# Side-chain recognition between a minibinder and NapD

The target was the chaperone NapD from *Hyphomicrobium*.

Target sequence: MRDSDRGAVVHISSAVIRCLPAAVETVRGCIEALGMAEVVHVEGNKLIVIIEGPSSGTVGDCLTQISAYEGVVSAAMVYEQVEPAESAGEEA

Starting minibinder sequence: SSDEEKYRRLRRELRKIKVLLETARRIIEQEGGDDDDEDAVLLEIIEELEKEVEEIEEKVDKKGDVEKLFRILRILMEVAKPIFRIILRAQD

This is the structural model for those sequences.
Amino acid sequence: MRDSDRGAVVHISSAVIRCLPAAVETVRGCIEALGMAEVVHVEGNKLIVIIEGPSSGTVGDCLTQISAYEGVVSAAMVYEQVEPAESAGEEA
Amino acid sequence: SSDEEKYRRLRRELRKIKVLLETARRIIEQEGGDDDDEDAVLLEIIEELEKEVEEIEEKVDKKGDVEKLFRILRILMEVAKPIFRIILRAQD
């Protein structure tokens, strides 16, 4: 059960979050408070979000949490990739 | 040094725009829209923006002018916004 530090990788996902119009500002704030997600573009009642985490499961849990926020109509993953962790390339 | 921290931030922003461009590509390809000519133009623009991002990455590797590189990256983000406006309007 030691999946979180395997190979020092980061999973990066992008998703489209669709909100009720009145909820956009509140949902944006909730997403950005998570610490692992960032709203990078807003178009009307749709938000493009990037999520980073140590595993596909952690990223998926974050997306599920976002989908449960009040005012969110849907949260759909578009793209996921795995990269070396941001600090993994540091060398003394 | 604080300069190395600025290059790290720039690399993080570069990673972000690369994810956004791939996100746009995936949305276009997943929809298989009725306007093949429009999709082809958008995909070509995405490819050109990806080439510009690669050029910035090379200049970061060569310790180029951080502030100039951030400015160029910001311009690339502004050029990318119309793509998202088009593809997100069509998405359900």

All structures and all effects on binding described here were predicted by computation, and none was measured.

## The contacts around NapD's Glu43 and Ser14

The first variant combined two changes in the binder, Arg8Leu and Arg85Leu. Arg8, in helix 1, had only grazed the target's Glu90, while Arg85, in helix 3, had formed a salt bridge with the target's Glu43. The pair was predicted to destabilize the complex and was dropped. Leu8 brushed NapD's Glu86, and Leu85 lay against Glu43 with nothing to offer its carboxylate. Depriving that acid of a polar partner may have been costly, although neither change was tested alone.

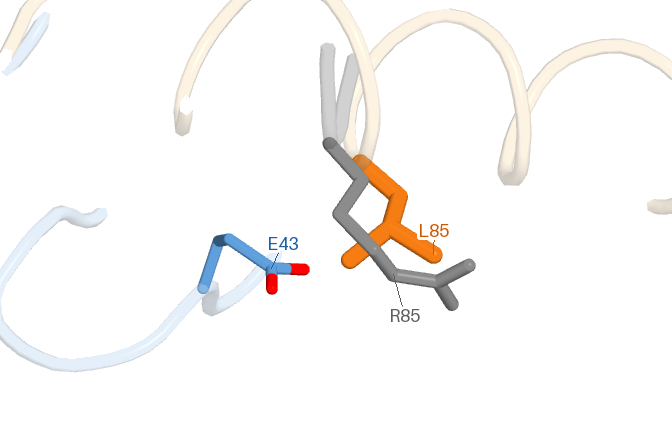
Arg85Leu beside NapD's Glu43, with the old side chain in gray, the new one in orange and the target in blue. In every panel, a dashed line is a polar contact in that particular model; the description keeps to bonds found in a majority of the models.

Leu88Gln altered a helix 3 residue that had rested on the target's Glu43 and Ile48 and made a backbone hydrogen bond to its Lys46. A large destabilization was predicted, so the starting sequence remained the working design. Glutamine kept the hydrogen bond and the Glu43 contact but lost Ile48. A polar amide was probably a poor substitute for leucine against that hydrophobic side chain.

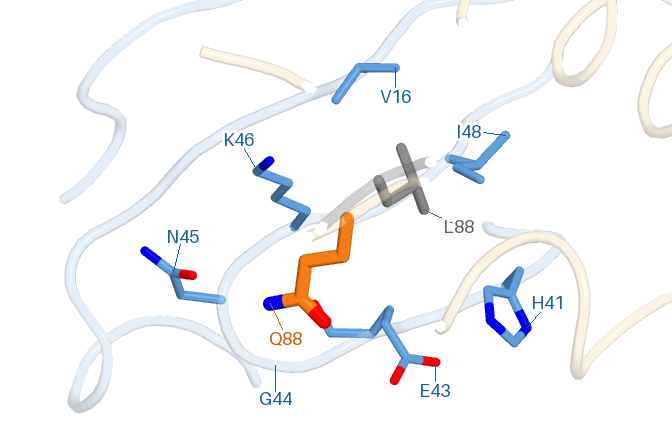
Leu88Gln among target residues including Glu43, Lys46 and Ile48.

In helix 1, Thr23Asp replaced a threonine that had hydrogen-bonded to NapD's Ser14 and fitted against both that serine and Val78. This change was predicted to destabilize the complex severely and was discarded. Aspartate still bonded to Ser14 and touched the target's Val78 and Tyr79, while the binder's Glu22 lost contact with Tyr79. The likely penalty was the exchange of a compact, partly nonpolar side chain for a charge in hydrophobic surroundings.

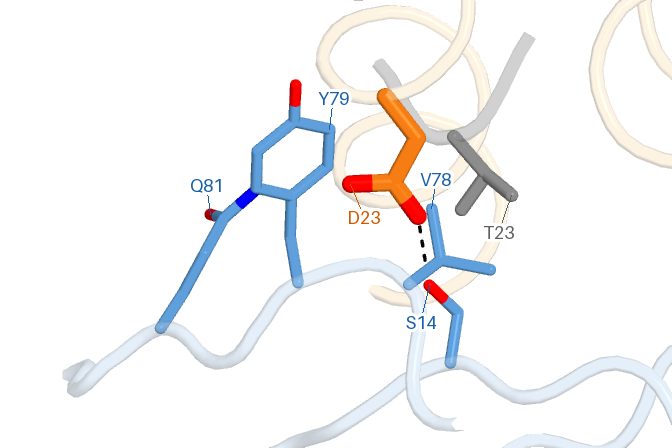
Thr23Asp with the target's Ser14, Val78, Tyr79 and Gln81.

## The end of helix 3 and the surface of NapD's Tyr79

Gln91Met changed a helix 3 residue that had made only glancing contact with the target's Val16 and Lys46. It was predicted to stabilize the complex and entered the working design. Methionine also touched these residues lightly, along with NapD's Arg18, and the binder's Arg89 gained a salt bridge to the target's Glu43. That bridge may have helped, since methionine's own faint contacts did not explain the result.

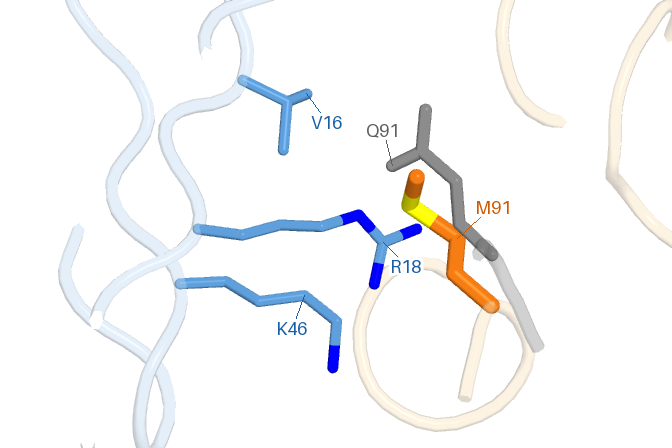
Gln91Met near NapD's Val16, Arg18 and Lys46.

The next variant shortened two side chains through Glu22Asp and Leu88Ala. Glu22, in helix 1, had leaned on the target's Tyr79, and Leu88 on its Glu43, Lys46 and Ile48. The prediction was a strong destabilization, and neither change was kept. Asp22 still met Tyr79. The binder's Ala88 still reached Glu43 and Ile48 but retained only its backbone hydrogen bond at Lys46, and the binder's Phe84 came away from Ile48. Together with Leu88Gln, this suggested a need for hydrophobic bulk at position 88, though Asp22 could have shared the blame.

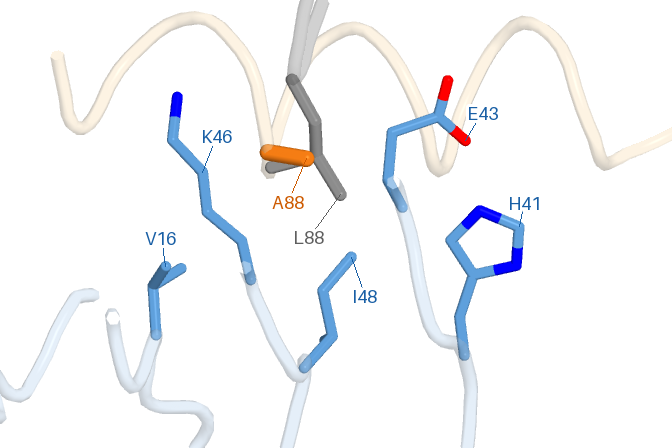
Leu88Ala with target residues including His41, Glu43, Lys46 and Ile48.

Glu22Val and Arg85Ser were then made together, replacing the glutamate on NapD's Tyr79 and an arginine paired with its Glu43. The variant was predicted to stabilize the complex, and both changes were carried forward. Valine gave the tyrosine ring a nonpolar neighbor, while serine hydrogen-bonded to the target's His41 and Glu43. Unlike the earlier leucine, serine remained a polar partner for the acid, and the binder's Arg89 may by then have made the old salt bridge dispensable. Either change could have supplied the gain.

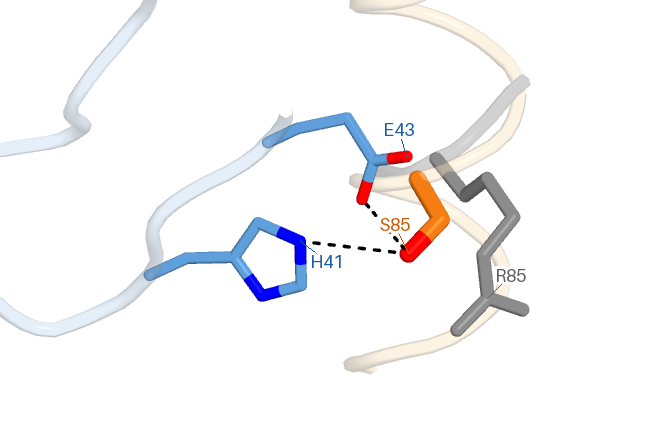
Arg85Ser beside the target's His41 and Glu43.

## Helix 1 along the target's strands

Lys16Leu and Ile27Val both fell in helix 1. Lys16 had formed a salt bridge with NapD's Glu38, whereas Ile27 had skimmed its Val16, Ile48 and Val78. Together they were predicted to destabilize the complex greatly and were set aside. Leu16 settled on the target's Ile50, which the binder's Val19 no longer reached, and Val27 met the target's Val78. The binder's Arg12 picked up bridges to NapD's Glu38 and Glu52, apparently without making up the loss. Removing a positive charge beside these acids was a plausible cause, as was the disturbed packing.

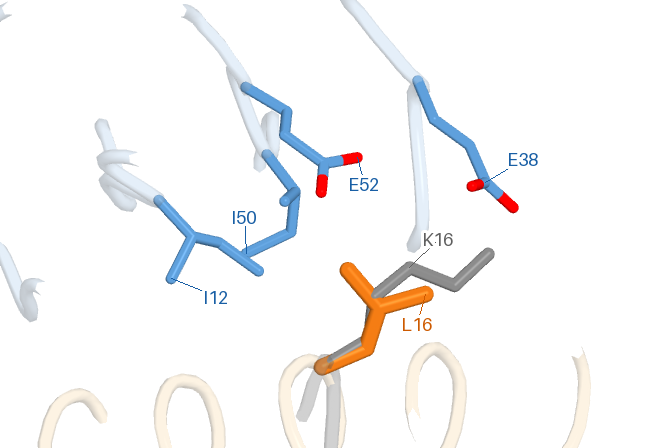
Lys16Leu with NapD's Ile12, Glu38, Ile50 and Glu52.

Another variant joined Arg15Gln in helix 1 to Ala80Ile in helix 3. Arg15 had touched the target's Val10, Ile12 and Glu83 and bridged to its Glu52, while Ala80 had no lasting contact with NapD. Stabilization was predicted, and this became the working design. Gln15 hydrogen-bonded to the target's Gln81 and stayed against Glu83. The binder's Arg12 and Lys16 both gained bridges to Glu52, and Arg12 reached Val10, although the binder's Lys18 lost its bridge to Glu83. The shorter glutamine may have made room for better charge pairing. Ile80 remained clear of the target, but an effect within the binder could not be excluded.

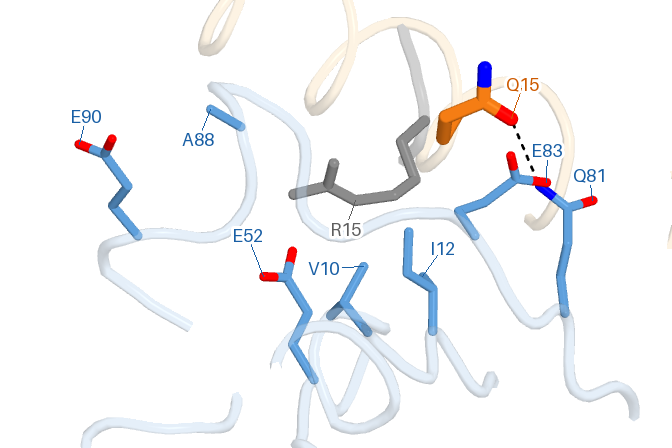
Arg15Gln among target residues including Val10, Glu52, Gln81 and Glu83.

Arg12Lys was paired with Thr23Gln. Arg12 had lain against NapD's Val10, bridged to its Glu52 and hydrogen-bonded to its backbone at Ala85; Thr23 still sat on the target's Ser14 and Val78. The outcome was a large predicted destabilization, and the working design stood. Lys12 kept the salt bridge but lost Val10 and the backbone bond, and the binder's Lys16 parted from Glu52. Gln23 preserved threonine's contacts, but the binder's Arg26 left the target's Tyr79. Lysine probably could not match arginine's branched hydrogen-bonding group, and glutamine may have been too long for its site. The two effects were not separated.

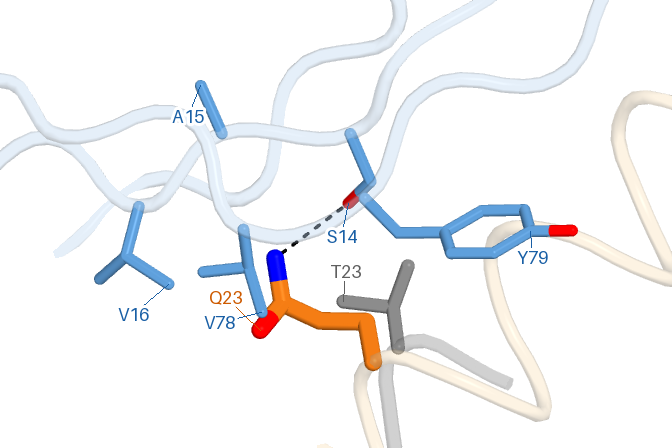
Thr23Gln with target residues including Ser14, Val78 and Tyr79.

Farther along helix 1, Arg26Phe replaced an arginine that had covered NapD's Val78 and Tyr79 and hydrogen-bonded to the Val78 backbone. Predicted stability was essentially unchanged, and the change was not adopted. Phenylalanine covered the same residues without the hydrogen bond, which suggested that the bond added little or that the ring's packing offset its loss.

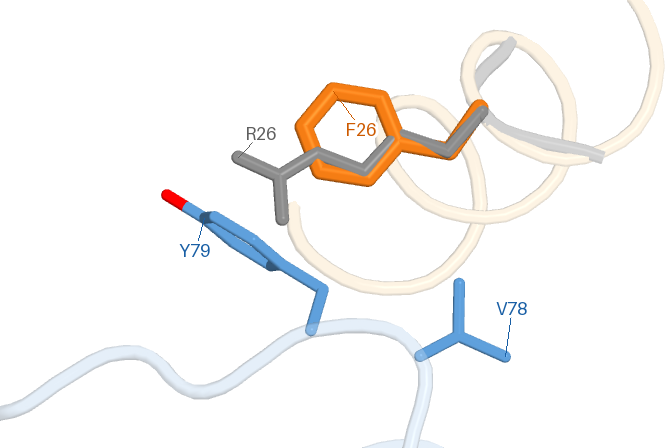
Arg26Phe against the target's Val78 and Tyr79.

Arg12Phe and Phe84Val involved both contacting helices. Arg12 had engaged NapD's Val10, Glu52 and Ala85, and Phe84 had rested on its His41 and Ile48. This combination was predicted to destabilize the complex and was rejected. Phe12 merely lay against Glu52, and Val84 reached only His41. The binder's Lys16 again lost its Glu52 bridge, and its Leu20 shifted from the target's Val40 and Ile50 to Ile48. Lost charge pairing, lost hydrophobic bulk or both could have been responsible.

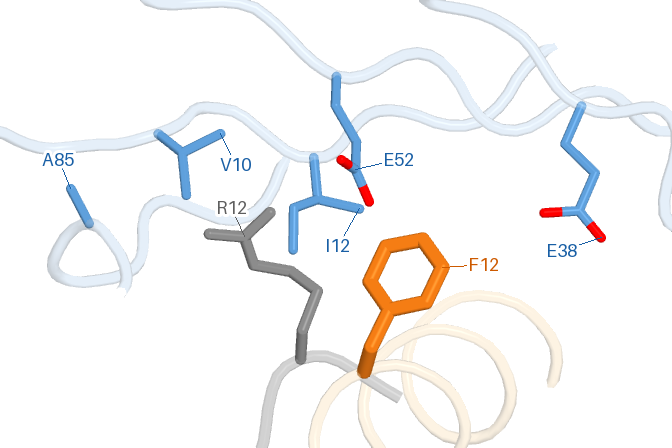
Arg12Phe among target residues including Val10, Glu52 and Ala85.

Arg11Tyr and Lys16Arg changed two helix 1 residues, the first without a consistent target partner and the second bridged to NapD's Glu38 and Glu52. They were predicted neither to stabilize nor to destabilize the complex appreciably, and were not retained. Arg16 maintained both bridges, consistent with either positive side chain serving there. Tyr11 hydrogen-bonded to the target's Glu83 and touched its Ala88, with no evident net benefit.

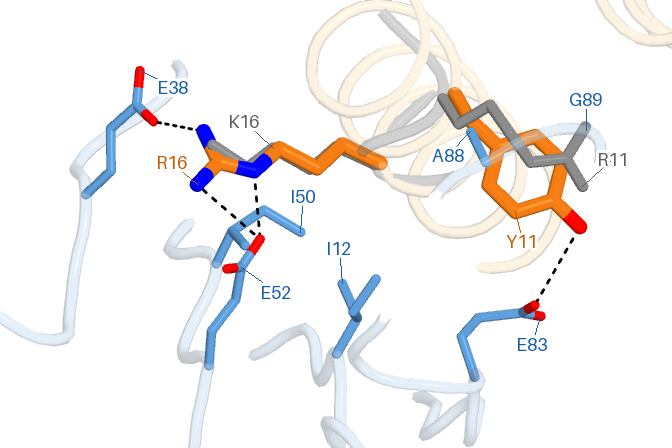
Lys16Arg and Arg11Tyr with target residues including Glu38, Glu52, Glu83 and Ala88.

## The rim of the interface and beyond

At the binder's C-terminus, Asp92Asn removed the charge from a side chain that had formed a salt bridge with NapD's Lys46. The modelled complex was about as stable as before, and aspartate stayed. Asparagine only brushed the target's Arg18 and Lys46. A bridge at a chain end, where mobility and water tend to weaken ion pairs, probably contributed little.

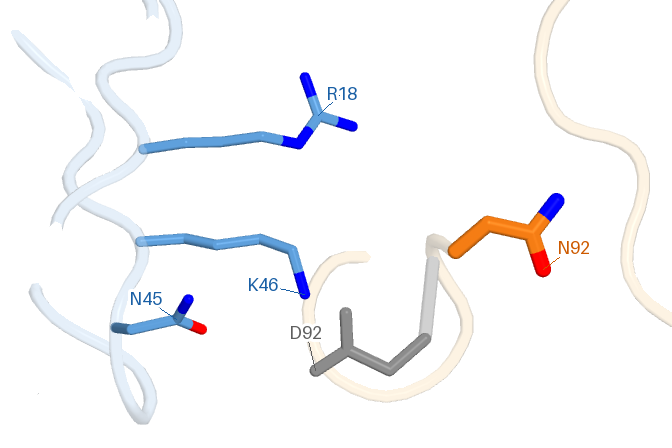
Asp92Asn near NapD's Arg18, Asn45 and Lys46.

Ile27Val was next tried alone, at a point when Ile27 lay against the target's Val16. Its predicted effect was neutral, and isoleucine was retained. The shorter valine made only faint contact with Val16, so that packing seemed to matter little. This also pointed to Lys16Leu as the main liability in the earlier pair, although the working design had since changed.

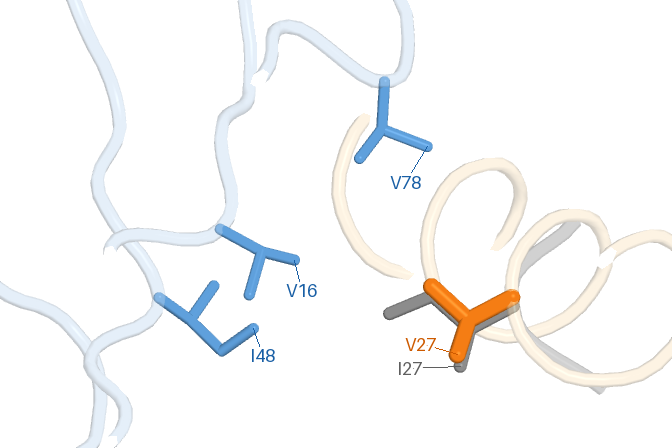
Ile27Val with the target's Val16, Ile48 and Val78.

Glu47Lys in helix 2 and Val66Pro in helix 3 replaced residues with no persistent contact with NapD. Little difference in stability was predicted, and neither was taken up. The new residues also stayed off the target, which probably explained the indifference. Proline often disrupts helices, so its tolerance here need not extend to other positions.

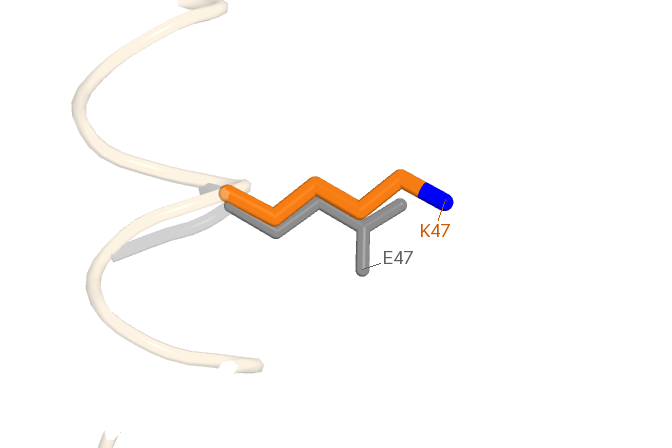
Glu47Lys on the binder, with no target residue near enough to be drawn.

Arg11Phe put an aromatic ring in place of a helix 1 arginine that had no regular partner on NapD. The change left predicted stability about where it was and was not kept. Phenylalanine reached the target's Ser87 and Ala88. As with tyrosine at this position, extra contact near the target's C-terminus appeared to add little.

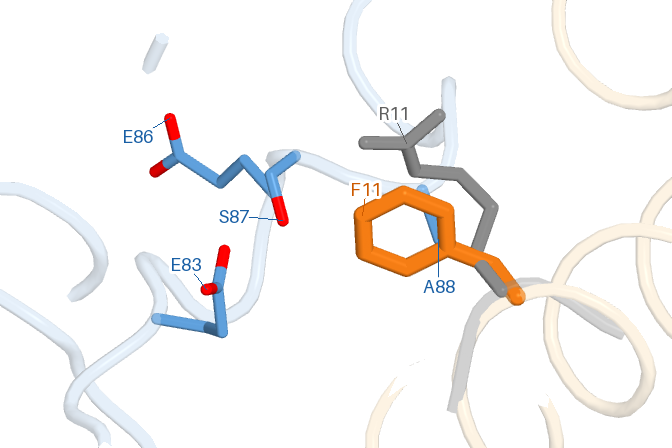
Arg11Phe beside NapD's Glu83, Glu86, Ser87 and Ala88.

## The interface as a whole

The best design carried Arg15Gln, Glu22Val, Ala80Ile, Arg85Ser and Gln91Met, and was predicted to form a much more stable complex than the starting minibinder.

Final sequence: SSDEEKYRRLRRELQKIKVLLVTARRIIEQEGGDDDDEDAVLLEIIEELEKEVEEIEEKVDKKGDVEKLFRILRILMEVIKPIFSIILRAMD

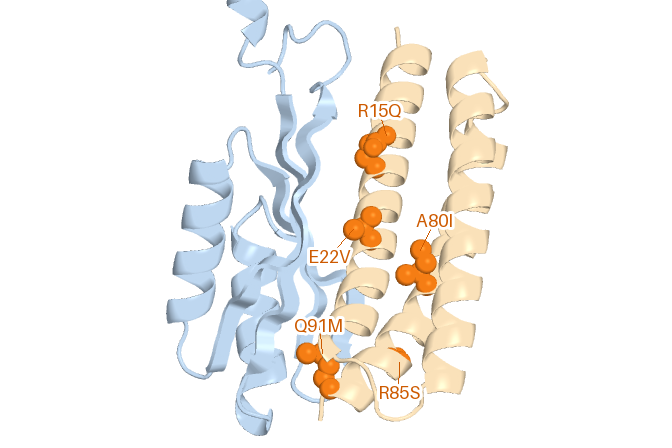
The whole final complex, with NapD in pale blue, the binder in pale orange and the side chains that differ from the start as orange spheres.

The predictions favored a binder that covered NapD's strands with helices 1 and 3, using hydrophobic side chains flanked by polar partners for the target's acids. In the model, the binder's Val19 and Leu20 covered the region around NapD's Ile50, while its Phe84 and Leu88 met NapD's Ile48. The clearest preferences, supported by single changes, were for a bulky nonpolar leucine at position 88 and a compact, uncharged threonine at position 23.

Paired changes gave less certain support to arginine at binder position 12 and lysine or arginine at 16, facing the target's acidic Glu38 and Glu52 patch, and to a large hydrophobic residue at 84. The favored combinations also placed glutamine at 15, valine at 22 and a hydrogen-bonding serine at 85. Methionine at 91 was favored on its own, for reasons that remained unclear.

The predictions argued against aspartate at 23 and glutamine at 88. More tentatively, they disfavored lengthening residue 23, shrinking 84 or 88, and setting nonpolar residues against the target's acids at 12, 16 or 85. The changes tried at 11, 26, 27 and 92, and at 47 and 66 away from the target, offered no predicted gain.